Researcher: The target is a dinitrogenase iron-molybdenum cofactor biosynthesis domain-containing protein, or one domain of it: MKIAVSATASDLDALVDPRFGRAPYFIIVDPDSMQFETMENSSGSAPGGTGISVAQAIVGKGVQAVLTGSCGPNAYEVLSVAGVQIIAGVSGTVRDAILSFKQGKLASTPAPDVPPHFGRTDELTSGH

The starting design is a 75-residue minibinder: SLEDRYFSEEDVENVLALLDVALKGKKKASPEILRRIEEKFARLKRKMRYYRDRKRYEEPVRRIERGIERLRAQQ

Computed backbone of the complex, before any changes:
Amino acid sequence: MKIAVSATASDLDALVDPRFGRAPYFIIVDPDSMQFETMENSSGSAPGGTGISVAQAIVGKGVQAVLTGSCGPNAYEVLSVAGVQIIAGVSGTVRDAILSFKQGKLASTPAPDVPPHFGRTDELTSGH
Amino acid sequence: SLEDRYFSEEDVENVLALLDVALKGKKKASPEILRRIEEKFARLKRKMRYYRDRKRYEEPVRRIERGIERLRAQQ
């Protein structure tokens, strides 16, 4: 079983990064052994669209869950279609997030959007 | 809504990504997933009608069409 954690740096003592699509790193870890690899997100600085390609890459790693601060609606949908559990609102260190997941203290996040929309918004509010 | 008024390259990327993960999955995608992808593609085509550079996306559109055909053939 493998999980992915959005991270500010390439080790378990890094903080969970608050944004799924813009995190500079993902820690891909087996929570039972704590063996991990690091996936670098080289597109994290690009405007828009980065959440979708990150989600595809994470699915390609064969993870069963993603732990992150927030996840935009397009990325959420890609992960959801792939059957990946999405846990948002995670903070603290990557290590502590993994421990909380192992203890069953974290719950899957419901879909972030519901139609209909309440008004027009610029792309700045899309939350990637 | 913004998705009804503005085409973006992300719209194409989103539908291709959904097809990719649905087709590569070990289990067949549900009919609901297929319907959602078809609806997103229909919305994408409406937005493209008014996009000045839409010819750049003719090949991606054909890839989406073929992906949908493959997904339908599974169920």

Where do they meet?

Modeller: Every structure and outcome here is computed rather than measured. The site is mostly helical, with target Ile52, Gln56 and Val59 in one stretch and Asn74, Glu77, Val78, Val81 and Ala82 in another. The binder's first helix lies against both, while its second reaches target Glu77 and Val81. Each edit is made to the best binder so far, called the template.

Researcher: Take Val15 to Ile, on the first helix, where valine has no steady contact with the target. Is this mutant predicted to bind worse than the starting design?

Modeller: No, better, and it becomes the template. Isoleucine has no steady contact either, but the pose shifts and binder Asn14 leaves target Ile52. The contacts don't explain the gain.

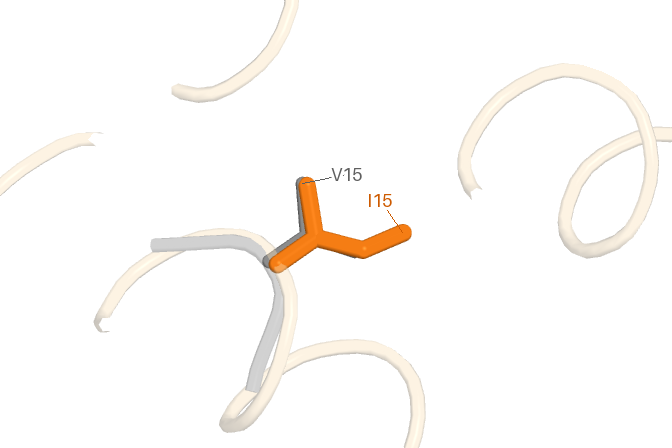
Val15 to Ile, with the old side chain gray and the new one orange; target residues, blue in close-ups, are too distant to appear. These views use one predicted model apiece and draw its polar contacts as dashes; a bond that most other predictions lack is treated as absent in the text.

Researcher: Binder Asn14 now rests against target Asn74. Would you expect Asn14 to Ala to loosen the hold?

Modeller: No, the predicted hold is about the same, so the template stays. Alanine still meets Asn74 in a shifted pose, suggesting that the amide is dispensable here.

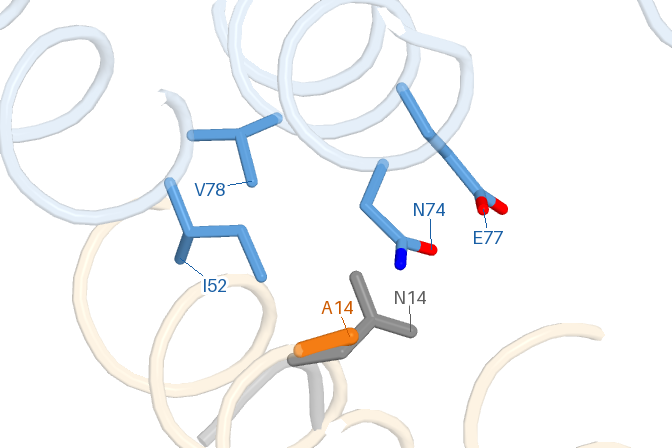
Asn14 to Ala, with target Ile52, Asn74, Glu77 and Val78.

Researcher: On the binder's second helix, Lys40 forms a salt bridge with target Glu77. Is the Lys40 to Arg mutant better, worse or the same?

Modeller: Worse in predicted binding. Arginine keeps the bridge, while target Ile52 gains contact with binder Asn14 and loses binder Glu13. Charge alone seems insufficient, perhaps because arginine's broad, flat tip fits differently.

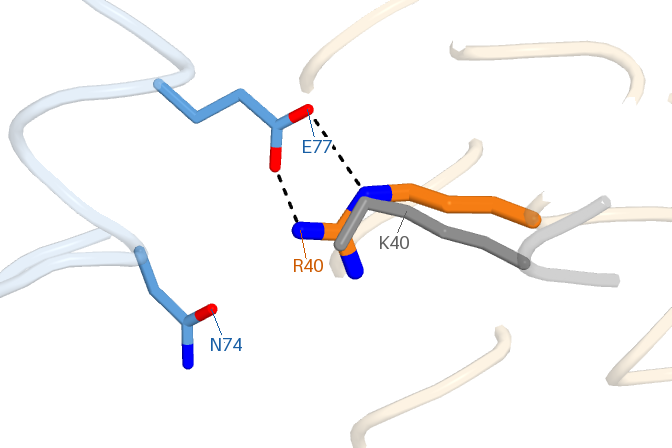
Lys40 to Arg, with target Asn74 and Glu77.

Researcher: Binder Ala17, on the first helix, sits against target Gln56. Does Ala17 to Glu undermine what the template does well?

Modeller: Yes, predicted binding is far worse, and no reliable pose emerges. I infer that a long, charged side chain is hard to accommodate where a methyl group sat.

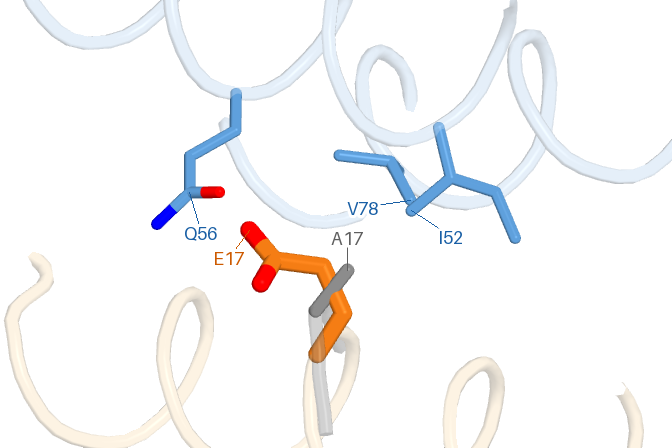
Ala17 to Glu, with target Ile52, Gln56 and Val78.

Researcher: At that same contact with Gln56, is the effect of Ala17 to Ser on predicted affinity positive, negative or null?

Modeller: Strongly negative. Serine still touches Gln56, but the pose moves and binder Asn14 loses target Asn74. Since serine is small, the likely cost is polarity: a hydroxyl drawn away from water with no hydrogen bond to the target in return.

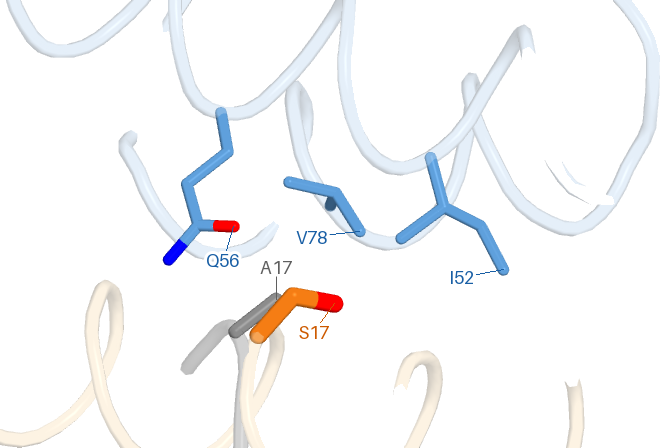
Ala17 to Ser, with target Ile52, Gln56 and Val78.

Researcher: Leu18, on the binder's first helix, nestles against target Glu77, Val78 and Val81. Is the Leu18 to Ala mutant predicted to bind worse than the template?

Modeller: Yes, far worse. Alanine only grazes the two valines. In the shifted pose, binder Asn14 and Arg36 gain hydrogen bonds to the target, but Lys40 trades its salt bridge for simple contact with Glu77. Those bonds apparently cannot replace the lost bridge and nonpolar bulk.

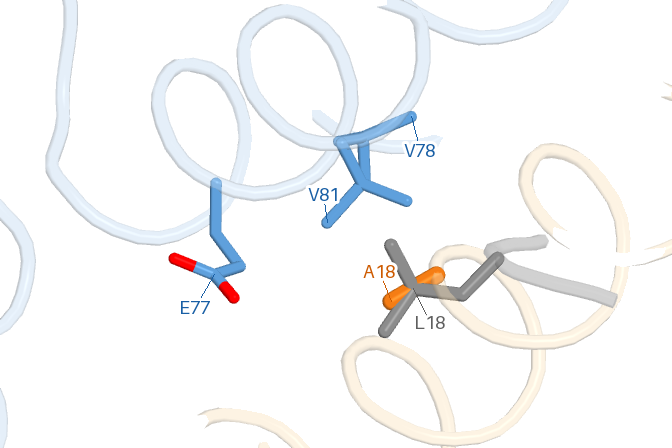
Leu18 to Ala, with target Glu77, Val78 and Val81.

Researcher: Would you expect Lys40 to Val, at the salt bridge with target Glu77, to loosen the hold?

Modeller: Yes, the predicted hold loosens greatly, and the binder cannot be placed with confidence. Valine is short and uncharged, so losing the bridge is a plausible cause.

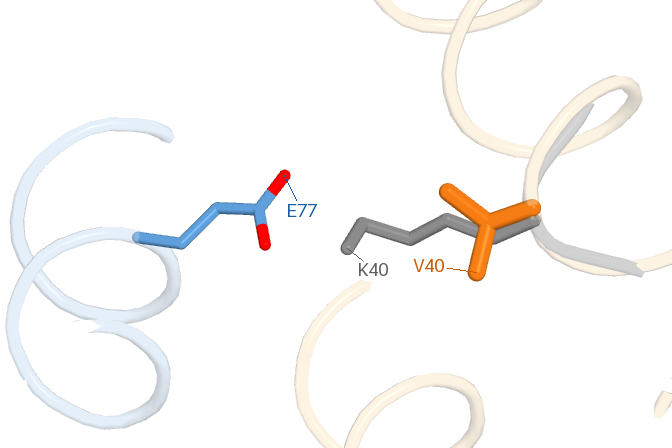
Lys40 to Val, with target Glu77 and the mutant laid onto the earlier design's pose.

Researcher: Binder Val21, on the first helix, sits among target Val59, Val78, Val81 and Ala82. How does the Val21 to Phe mutant compare with the template?

Modeller: Its predicted binding is far worse, with no dependable pose. Phenylalanine is nonpolar like those neighbours, so the trouble is probably a ring too large for the hollow they form.

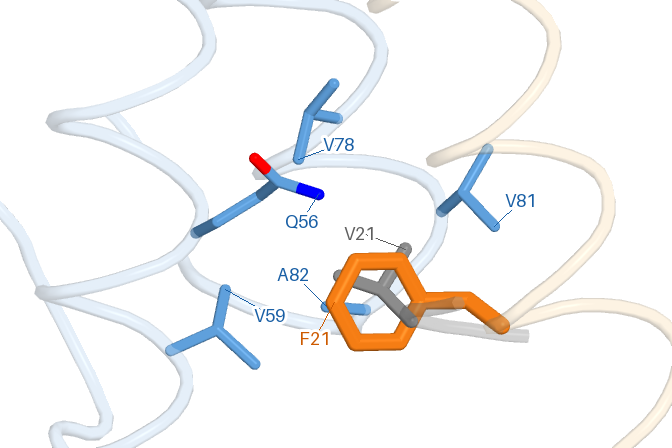
Val21 to Phe, with target Gln56, Val59, Val78, Val81 and Ala82.

Researcher: Does Asn14 to Tyr, at the contact with target Asn74, undermine the template's predicted binding?

Modeller: No, it keeps pace, and the template stays. The pose shifts, with tyrosine touching target Ile52, Asn74, Glu77 and Val78 and hydrogen bonding to Glu77. Wider contact need not bring a net gain.

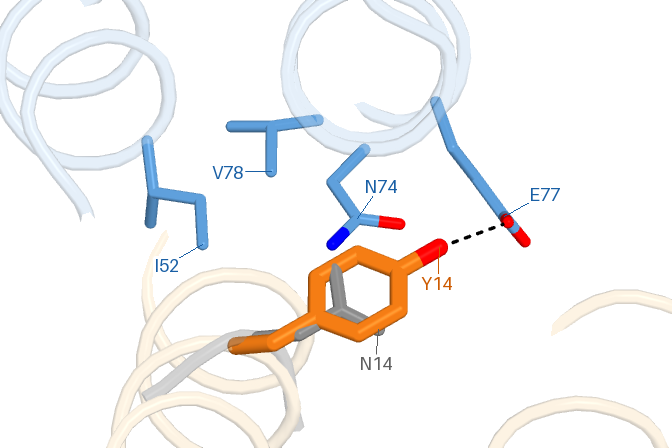
Asn14 to Tyr, with target Ile52, Asn74, Glu77 and Val78.

Researcher: Back in the hollow of target valines and Ala82, is the effect of Val21 to Tyr on predicted affinity positive, negative or null?

Modeller: Strongly negative, with no trustworthy pose. As with phenylalanine, crowding is the likely reason, and tyrosine also brings a hydroxyl into nonpolar surroundings.

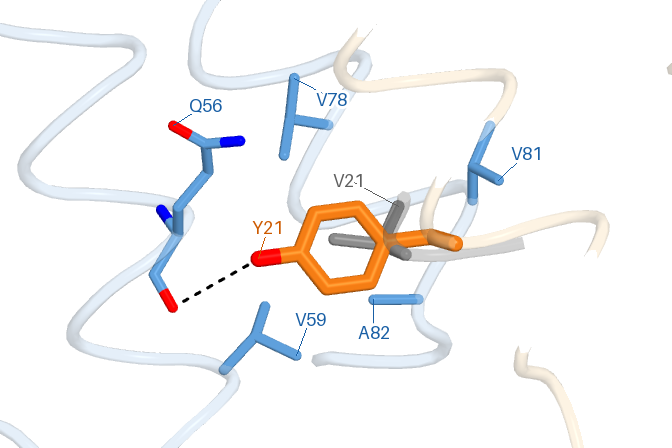
Val21 to Tyr, with target Gln56, Val59, Val78, Val81 and Ala82.

Researcher: Lys40 to Asn changes the lysine paired with target Glu77. Is this mutant predicted to bind worse?

Modeller: Yes, far worse. Asparagine hardly reaches Glu77 and the pose shifts. Binder Glu10 and Glu13 both leave target Ile52, and Glu10 loses its hydrogen bond to target Asn74. A short, neutral amide seems no substitute for lysine's reach and charge.

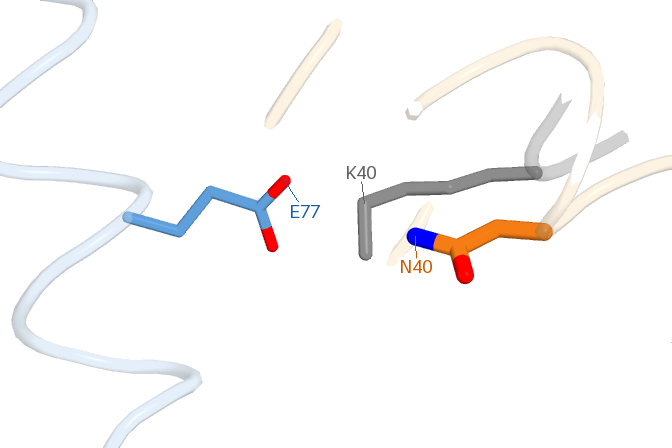
Lys40 to Asn, with target Glu77.

Researcher: Binder Glu3 lies in a loop, with no lasting target contact. Would you expect Glu3 to Arg to loosen the hold?

Modeller: No, the predicted hold is essentially unchanged, and the edit is not kept. The pose shifts, but arginine finds no steady partner either, so charge here seems to matter little.

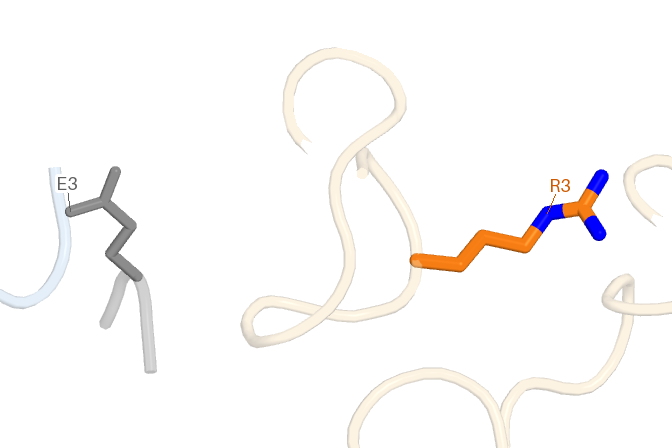
Glu3 to Arg, with the old binder laid onto the new pose and no target residue near enough to draw.

Researcher: Consider Leu18 to Met, where leucine meets target Glu77, Val78 and Val81. Is predicted binding better, worse or the same?

Modeller: Better, so Met18 joins Ile15 in the template. Methionine keeps the same partners. Binder Glu10 now leans on target Asn74 and binder Lys40 on Glu77, while binder Arg36 swaps its Glu77 salt bridge for a hydrogen bond to target Ser80. A flexible nonpolar chain may fill the space while letting its neighbours settle.

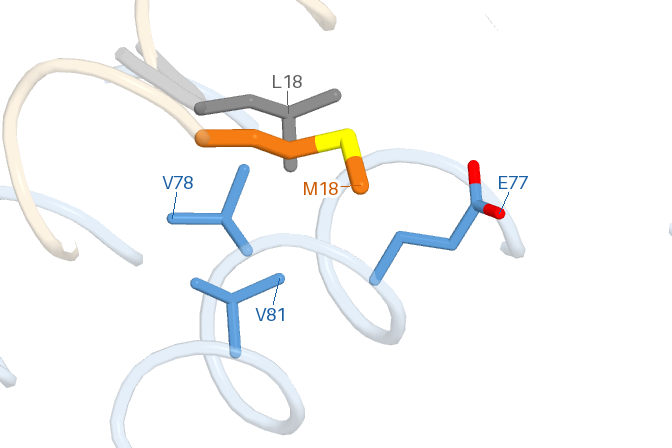
Leu18 to Met, with target Glu77, Val78 and Val81.

Researcher: In this template, Asn14 touches target Ile52 and Asn74 and hydrogen bonds to the latter's backbone. Does Asn14 to Phe undermine predicted binding?

Modeller: Yes, it does. The ring touches target Ile52, Asn74, Glu77 and Val78, without that hydrogen bond. Binder Met18 loses Val78, Glu10 stops leaning on Asn74, and Arg36 returns from Ser80 to Glu77. The ring may displace its neighbours. Tyrosine perhaps offset this with its hydrogen bond, though on a different template.

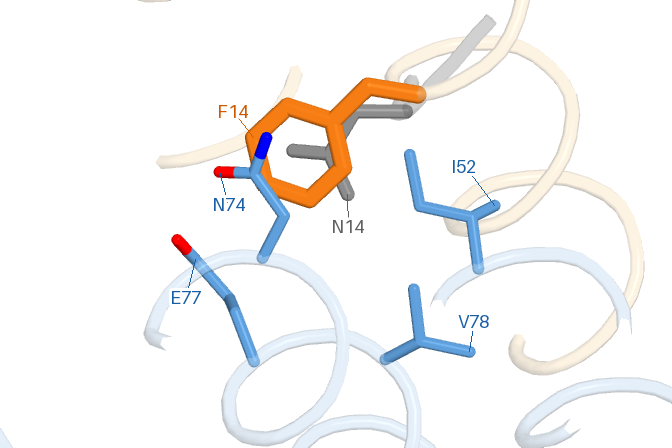
Asn14 to Phe, with target Ile52, Asn74, Glu77 and Val78.

Researcher: Binder Val21 still sits among target Val59, Val78, Val81 and Ala82. Is the effect of Val21 to Ser on predicted affinity positive, negative or null?

Modeller: Strongly negative. Serine touches Val59 and Val78 and hydrogen bonds to the Val78 backbone, but loses Val81 and Ala82. As the pose shifts, binder Ala22 meets Val81, and binder Glu10 no longer rests on target Ile52 and Asn74. The hollow appears to need nonpolar filling more than a hydrogen bond.

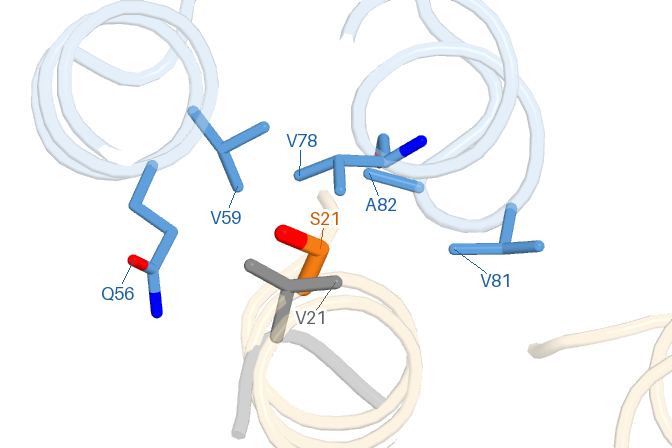
Val21 to Ser, with target Gln56, Val59, Val78, Val81 and Ala82.

Researcher: Binder Met18 lies against target Glu77, Val78 and Val81. Is the Met18 to His mutant predicted to bind worse than the template?

Modeller: Yes, far worse, and its placement is uncertain. A rigid, polar ring probably suits the two valines less than leucine or methionine does.

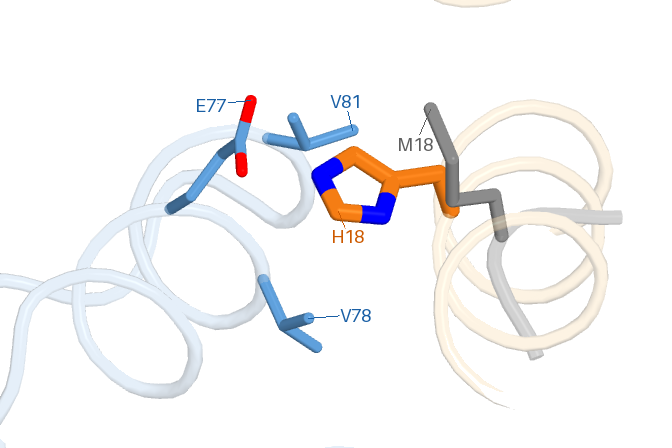
Met18 to His, with target Glu77, Val78 and Val81.

Researcher: Binder Asn14 still touches target Ile52 and Asn74, with its bond to that backbone. Would you expect Asn14 to Leu to loosen the hold?

Modeller: No, the predicted hold tightens, and Leu14 enters the template. Leucine keeps both partners without the hydrogen bond. Binder Arg36 regains its salt bridge with target Glu77, although Glu10 stops leaning on Asn74 and Met18 loses target Val78. A medium nonpolar chain plausibly suits Ile52, offering more surface than alanine without a ring's bulk.

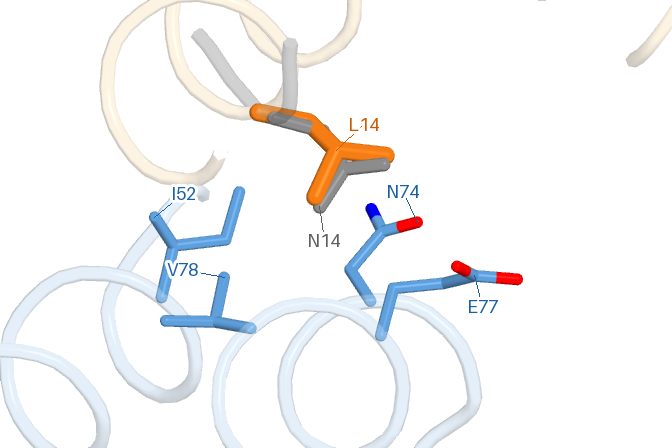
Asn14 to Leu, with target Ile52, Asn74, Glu77 and Val78.

Researcher: Binder Glu13, on the first helix, touches target Ile52 and hydrogen bonds to target Ser53. Is the Glu13 to Phe mutant better, worse or the same?

Modeller: About the same in predicted binding, so Glu13 stays. The pose shifts, the hydrogen bond goes and the ring only brushes Ile52, suggesting that glutamate's contacts are not essential.

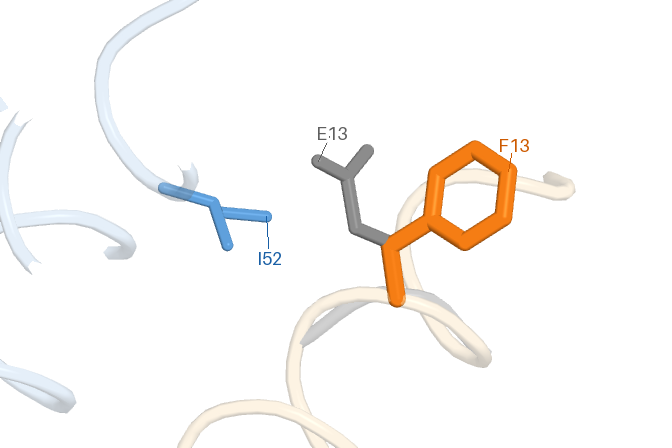
Glu13 to Phe, with target Ile52 and the old binder laid onto the new pose.

Researcher: Does Ala17 to Leu, where alanine meets target Gln56, undermine what the template does well?

Modeller: Yes, predicted binding is worse. Leucine reaches target Ile52 and Val78 as well as Gln56, but binder Asp20 loses its hydrogen bond to Gln56 and binder Val21 loses target Val59. The added bulk probably wedges those neighbours away.

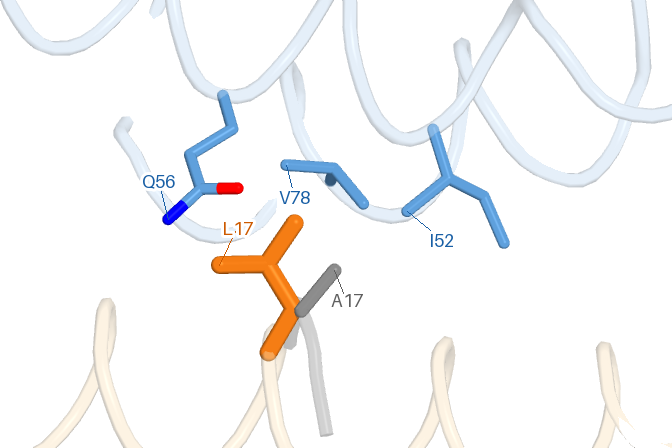
Ala17 to Leu, with target Ile52, Gln56 and Val78.

Researcher: Which design comes out best overall?

Modeller: The one carrying Val15 to Ile, Leu18 to Met and Asn14 to Leu. Its modelled interface is confident, and it is predicted to bind far better than the start. Its sequence is: SLEDRYFSEEDVELILAMLDVALKGKKKASPEILRRIEEKFARLKRKMRYYRDRKRYEEPVRRIERGIERLRAQQ

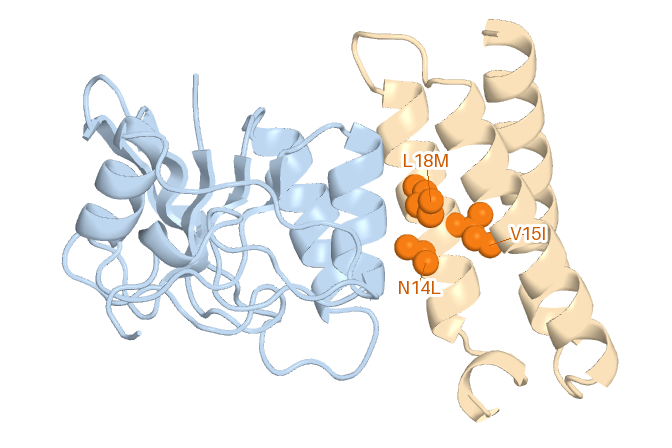
The final complex, with the target pale blue, the binder pale orange and the side chains that differ from the start as orange spheres.

Researcher: What does this target want from a binder?

Modeller: The predictions favor a helix with a nonpolar face of carefully matched sizes. On the binder, that means leucine at 14 against target Ile52 and Asn74, alanine at 17 against Gln56, methionine at 18 against Glu77 and Val81, and valine at 21 among Val59, Val81 and Ala82. Isoleucine is favored over valine at 15, despite having no steady contact.

On the second helix, they favor lysine at 40, paired with target Glu77, and even arginine falls short. Binder Glu10, Asp20, Ile33 and Arg36 also meet the target, though no edit tests them, while positions 3 and 13 tolerate the changes tried.

They argue against polar or bulkier side chains at 17, alanine or histidine at 18, aromatic rings or serine at 21, phenylalanine at 14, and short, neutral residues at 40. Overall, they favor side chains that fit the space and its chemistry over those that merely touch more of the target.